Reading a Minibinder Interface on a YhbY Family Protein

The surface this binder covers on its target, a YhbY family RNA-binding protein from Gammaproteobacteria, comprises an exposed strand edge, the loops flanking it, one face of a helix and a nearby pair of arginines. The binder has 89 residues. Structures and outcomes here are all computed rather than measured, so read every binding effect as a prediction.

Target sequence: MNLTEKHKKQLRKLGHSLKPVVIIAGQGLKETVIDATNEALDAHELIKIRLRAGDRDERKQILESLTEQTAATLVGQIGFTALLFRRNRKKPKIDFAKRS

Starting binder: SRIRRLLRLLEDEEKFEEARRIMREIARELRRRNARFRAEYEGLDGRRYVAAVRIEFDPESNSYNFEITVRDANGNFVPHYNIRVRRRQ

Structure prediction before any mutation:
Amino acid sequence: MNLTEKHKKQLRKLGHSLKPVVIIAGQGLKETVIDATNEALDAHELIKIRLRAGDRDERKQILESLTEQTAATLVGQIGFTALLFRRNRKKPKIDFAKRS
Amino acid sequence: SRIRRLLRLLEDEEKFEEARRIMREIARELRRRNARFRAEYEGLDGRRYVAAVRIEFDPESNSYNFEITVRDANGNFVPHYNIRVRRRQ
Repeated sequence: MNLTEKHKKQLRKLGHSLKPVVIIAGQGLKETVIDATNEALDAHELIKIRLRAGDRDERKQILESLTEQTAATLVGQIGFTALLFRRNRKKPKIDFAKRS
Repeated sequence: SRIRRLLRLLEDEEKFEEARRIMREIARELRRRNARFRAEYEGLDGRRYVAAVRIEFDPESNSYNFEITVRDANGNFVPHYNIRVRRRQ
């Protein structure tokens, strides 16, 4: 799903107060982390990830791999925190409609 | 218990390094062994949670991987932690 910049701004506002639901402070990207991220995306659509591992390049690689493998969209990133979004088409949670 | 204290510390972003120190203490006691724990605990919000803690020693990296999955009373996924702790010589 391609998100407009308007939708990304809405998601960043919604996500500002979220608690992280996946915290990574290890090396590489474990399959269990991918599984947990998929479960969290299915449950919430918009989730916050905390990356406390590695140098900046390693964190970038982990985040890119995670978003690719979960088919999520990176909506925002500040410091060690990233917001990921994936629509649950069977049971949608977040309503974008004409919320201007 | 030390596991319950660890789980409560992990809820506070500002206390992550304190939580990591507890994980190092646990790892030192494992002496290259794996371990699994299940703990019920009261979170910082006063609610009851259940955590599944899996600790695996990786001899190649000389480190321990802590996989911690927390669920609320309804069984809903709350957080998942994947935290590596290096073994000190």

At the outset, the binder's fourth strand pairs with the target backbone at V21, I23 and A25. Other binder side chains reach the target helix, from T32 to A40, and the target's R50 and R52. Each variant is built on the current lead, the best design so far, and compared with it.

Problem. How does I83->L affect predicted recognition of the target?

Solution. Recognition suffers. Binder I83, in the fourth strand, rests against target A25, whereas leucine only grazes I23, A25 and G26. Binder N82 gains a backbone hydrogen bond to target G26, and binder R84 moves clear of the like-charged target K30, but neither compensates. Isoleucine's branching near the backbone may suit this strand better.

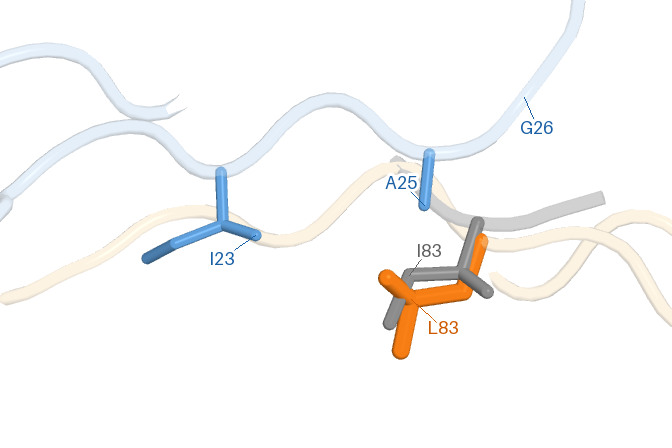
I83->L beside target I23, A25 and G26, with the old side chain gray, the new one orange and target residues blue. Only one of the repeated predictions is pictured each time, with dashes for its possible hydrogen bonds; the text counts only contacts that most of the models share.

Problem. Does F16->E/V78->L improve or worsen modelled binding?

Solution. It worsens it. Binder F16, in the second helix, lies against target A25 and R52. Glutamate trades that packing for a salt bridge to R52, while binder E13 loses its own bridge to that arginine. Position 78, in the fourth strand, skims target V21 either way. Lost ring packing is a plausible cause, though the two mutations are not separated.

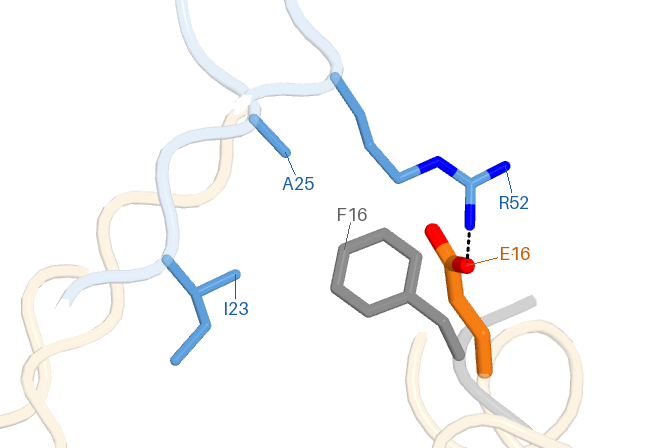
F16->E with target I23, A25 and R52.

Problem. Does E67->R weaken or strengthen the binder's predicted grip?

Solution. It weakens it greatly. Binder E67, in the third strand, hydrogen-bonds to target T32. With arginine, the binder cannot be placed reliably. Losing a hydrogen-bond acceptor and bringing positive charge near target K30 could both contribute.

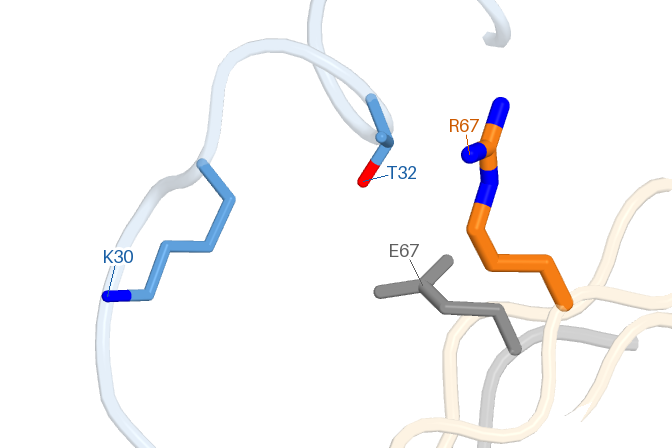
E67->R with target K30 and T32.

Problem. Would F16->L make the binder better?

Solution. Probably not; it looks far worse, and no dependable complex emerges. Leucine remains hydrophobic but lacks the flat ring that meets target A25 and R52, suggesting that shape matters here.

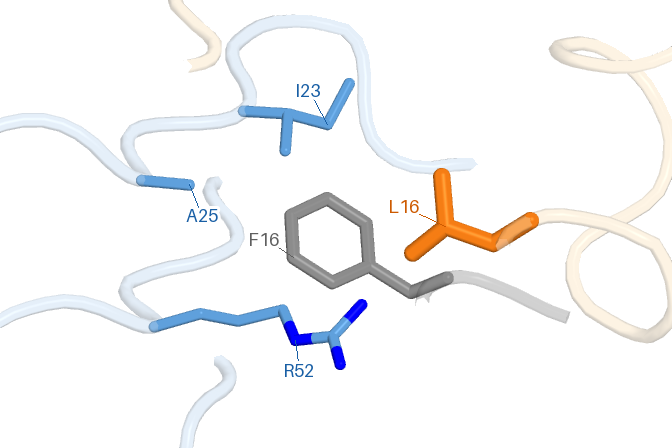
F16->L with target I23, A25 and R52.

Problem. What does E67->V do to computed recognition?

Solution. Recognition suffers badly, and the binding position becomes uncertain. Valine cannot hydrogen-bond to target T32 through its side chain. Since it adds no positive charge, losing the carboxylate is the simplest explanation shared with the arginine variant.

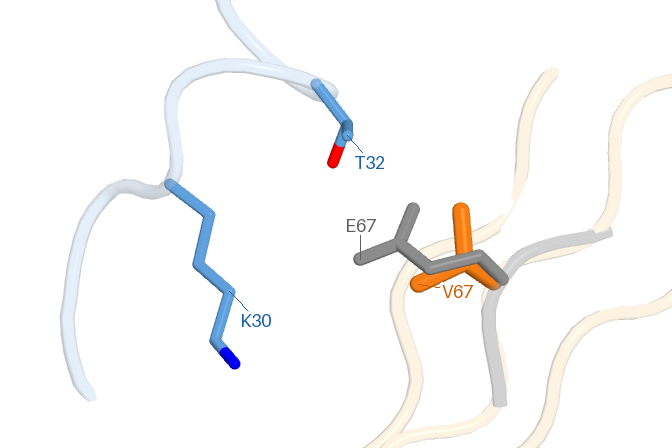
E67->V with target K30 and T32.

Problem. Is F77->Y expected to improve or worsen binding?

Solution. It worsens it. Binder F77, in a loop, nestles against A36, E39 and A40 of the target helix. Tyrosine keeps the last two but loses A36, and a new contact between binder N65 and target K30 does not make up for it. The hydroxyl may fit poorly against this alanine-lined patch.

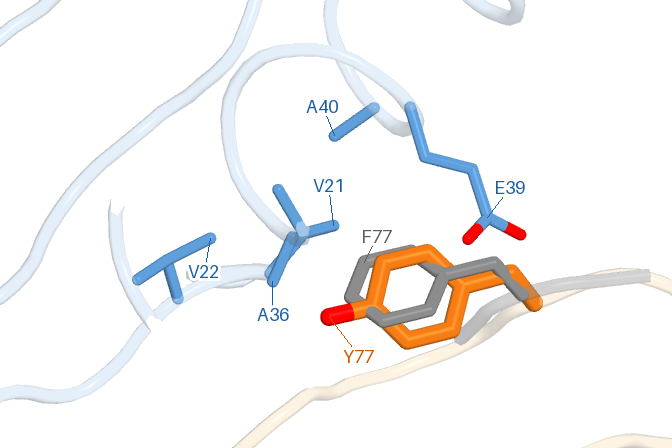
F77->Y with target V21, V22, A36, E39 and A40.

Problem. Is the modelled grip weaker or stronger with I83->M?

Solution. Much weaker. Where isoleucine sat against target A25, methionine leaves no trustworthy arrangement to inspect. A flexible, unbranched side chain may support the pairing strand less well.

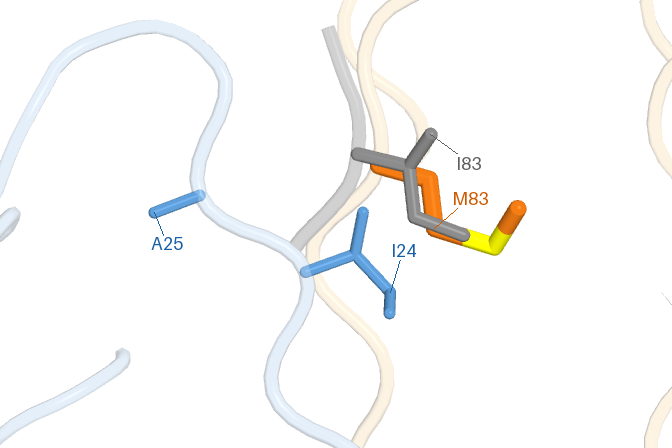
I83->M with target I24 and A25.

Problem. Would E67->D give a better binder?

Solution. Probably, yes. Aspartate keeps the hydrogen bond to target T32 and also presses against that residue, as binder H80 now does too. The shorter acid seems to allow a closer fit while preserving the acceptor. E67->D enters the current lead.

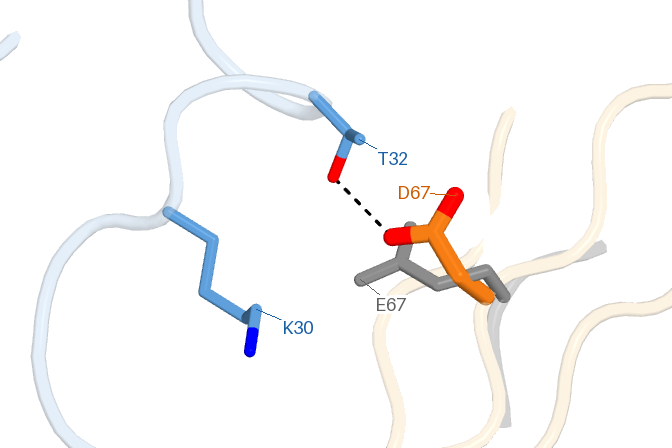
E67->D with target K30 and T32.

Problem. How is recognition predicted to respond to F16->D/I83->L?

Solution. It suffers severely, with no reliable placement of the binder. Both original residues contact target A25, so this variant disturbs that spot from the helix and the strand at once. I83->L was already unfavorable alone, but aspartate's share is not isolated.

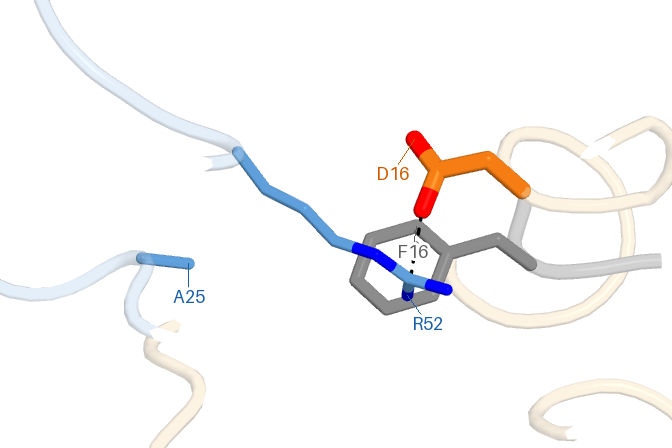
F16->D with target A25 and R52.

Problem. Does R20->F improve or worsen computed binding?

Solution. It worsens it sharply, leaving the complex poorly defined. Binder R20, in the second helix, only brushes target A25. That faint contact does not explain so large an effect.

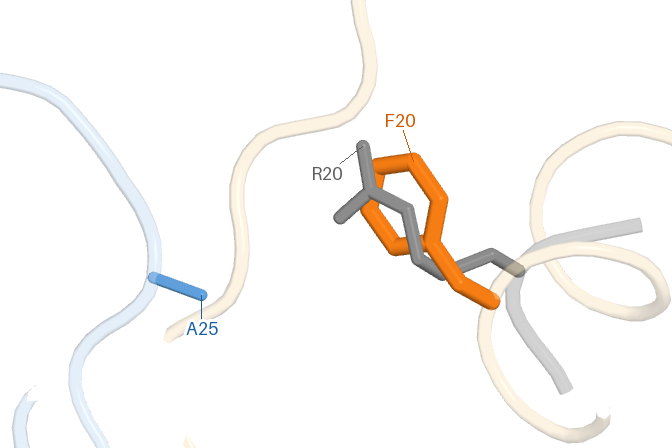
R20->F with target A25.

Problem. Should F16->Y weaken or strengthen the predicted grip?

Solution. It weakens it. Tyrosine still lies against target R52 but gives up A25. The cost is smaller than it was for leucine, which suggests that a ring helps and that one without a hydroxyl fits best.

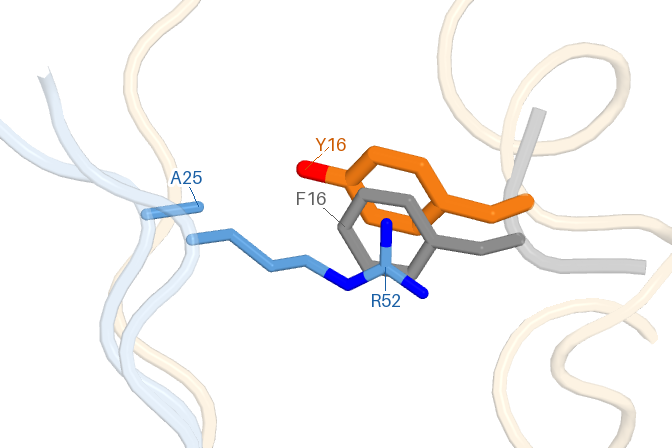
F16->Y with target A25 and R52.

Problem. Would E13->D/V78->I improve the binder?

Solution. Probably not; it looks worse. In its loop, binder residue 13 keeps salt bridges to target R50 and R52 and adds packing against R50. Position 78 still just skims target V21. These contacts do not account for the decline, and either mutation could be responsible.

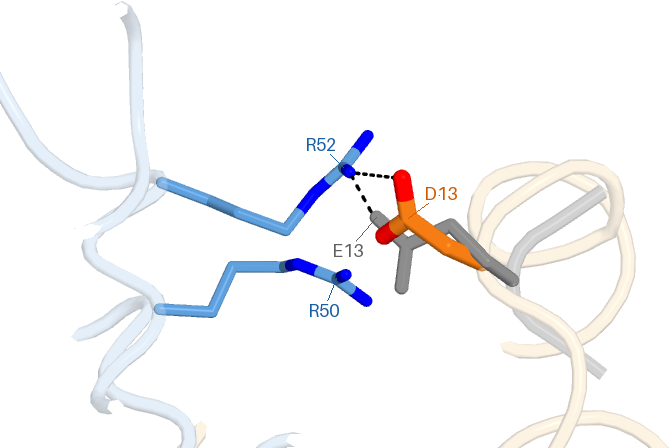
E13->D with target R50 and R52.

Problem. What effect does H80->F/R84->M have on modelled recognition?

Solution. Recognition improves. Both positions lie in the fourth strand. Phenylalanine retains histidine's backbone bonds to target V21 and I23 and its contacts with T32, V33 and A36, offering that largely nonpolar patch a more hydrophobic ring. Methionine keeps the backbone bond to target A25, removes a positive charge near K30 and touches Q27. Either or both may help, and both join the current lead.

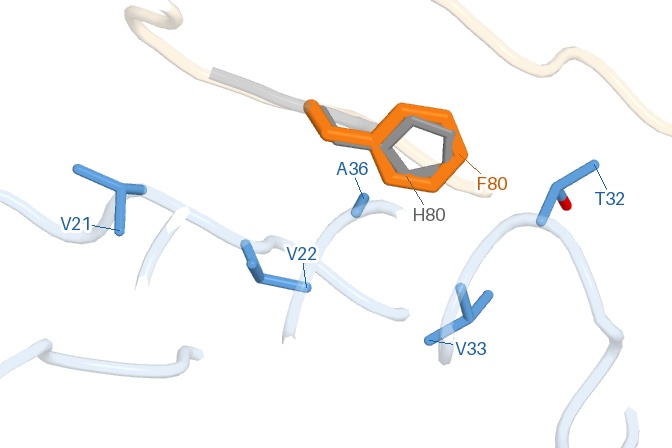
H80->F with target V21, V22, T32, V33 and A36.

Problem. Is predicted binding better or worse with P79->M?

Solution. Far better. In the fourth strand, proline meets only target V21, while methionine spreads across P20, V21 and I23. The wider hydrophobic coverage probably outweighs binder F77 losing contact with target A36, and removing proline may also ease the strand's geometry. P79->M is carried forward.

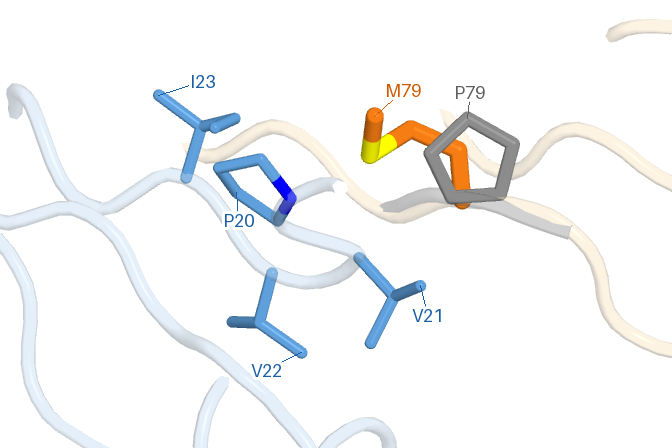
P79->M with target P20, V21, V22 and I23.

Problem. Does E13->V loosen or tighten the computed grip?

Solution. Neither; it is essentially unchanged. Valine replaces the salt bridge to target R50 with packing against the same residue, and binder I83 slips off target A25. The charge pair appears replaceable, perhaps because it is exposed to water. The current lead keeps E13.

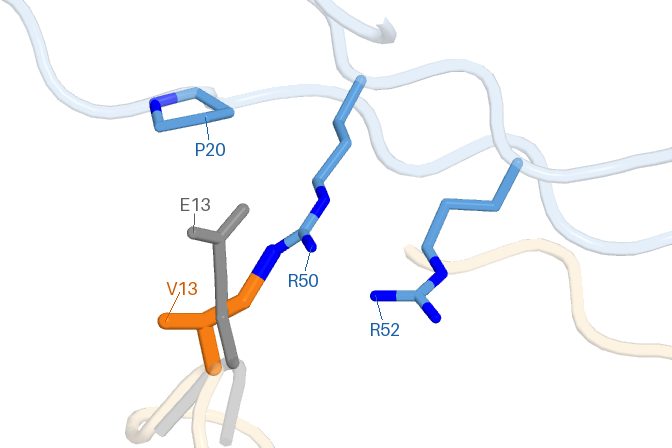
E13->V with target P20, R50 and R52.

Problem. Would I83->K make for a better binder?

Solution. Probably not; it looks worse. Lysine still touches target A25, and binder F16 gains contact with target I23. However, binder M84 loses its backbone bond to A25 and binder M79 leaves target P20. Another side chain without isoleucine's branching seems to unsettle the strand.

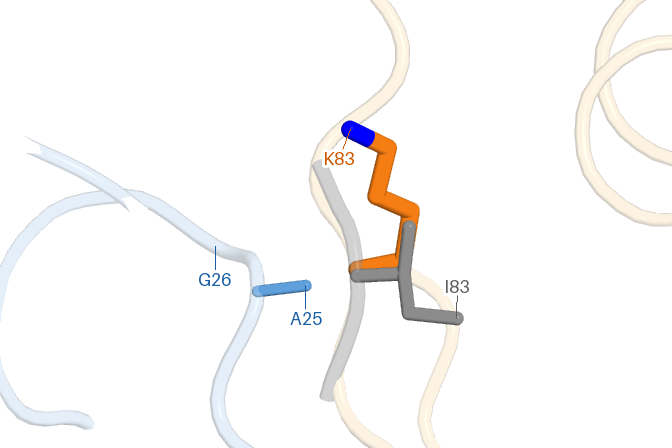
I83->K with target A25 and G26.

Problem. How does predicted recognition change with F80->M/I83->V?

Solution. It looks essentially the same. Methionine preserves the backbone bonds and the contacts with target T32, V33 and A36, valine stays against A25, and binder F77 regains target A36. Valine branches near the backbone as isoleucine does, which may explain why the pair is tolerated. Neither mutation is kept.

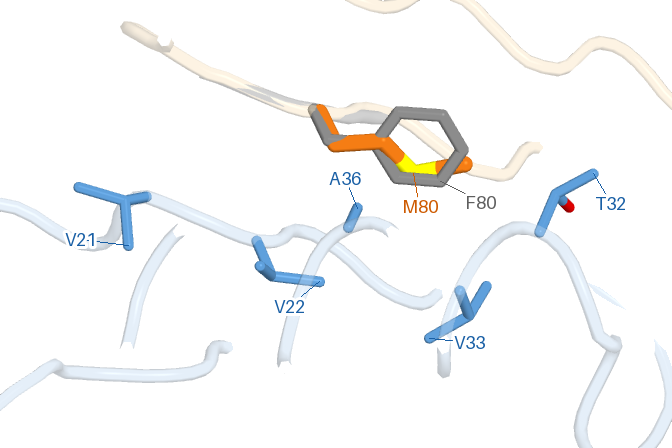
F80->M with target V21, V22, T32, V33 and A36.

Problem. Does F16->K/N82->I improve or worsen expected binding?

Solution. It worsens it. Lysine gives up the ring's contacts with target A25 and R52 and sets a positive charge beside that arginine. At position 82, in the fourth strand, isoleucine adds contacts with target I24 and K30 and keeps V33, but loses the backbone bond to G26 while retaining those to I23 and A25. Binder M84 gains contact with target Q27. Repulsion and the lost bond are both plausible causes.

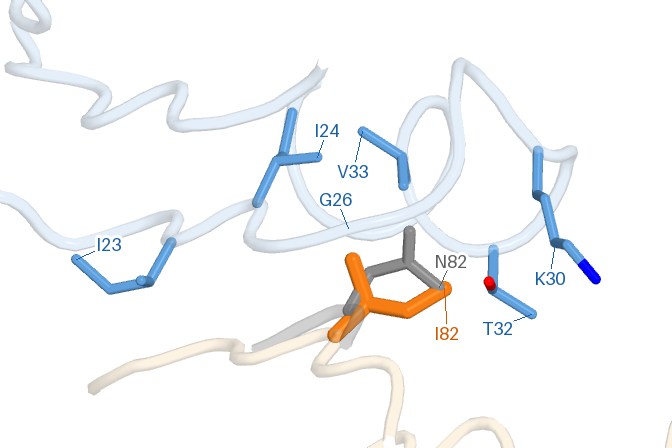
N82->I with target I23, I24, G26, K30, T32 and V33.

The best design overall carries E67->D/P79->M/H80->F/R84->M. It is predicted to bind far better than the starting design, with a confidently modelled interface.

Final binder: SRIRRLLRLLEDEEKFEEARRIMREIARELRRRNARFRAEYEGLDGRRYVAAVRIEFDPESNSYNFDITVRDANGNFVMFYNIMVRRRQ

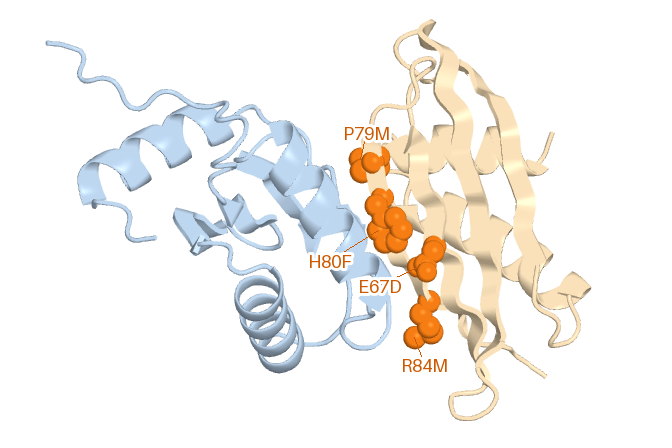
The whole final complex, with the target pale blue, the binder pale orange and side chains that differ from the start as orange spheres.

For this target, the predictions favor a binder strand whose positions 80, 82 and 84 hydrogen-bond to the target backbone at V21, I23, A25 and G26. Along that strand, they favor methionine at 79 to cover target P20, V21 and I23, a hydrophobic residue at 80 facing T32, V33 and A36, and isoleucine, or possibly valine, at 83. Uncharged methionine at 84 is supported only together with F80. Binder Y81 against target I23, and R71 paired with target E39, persist but are untested.

Around the strand, the predictions favor phenylalanine at binder positions 16 and 77 and a short acid at 67 for target T32, while position 13 accepts glutamate or valine. They argue against hydroxyls on those two rings, loss of the ring at 16 or the acid at 67, phenylalanine at 20, and leucine, methionine or lysine at 83.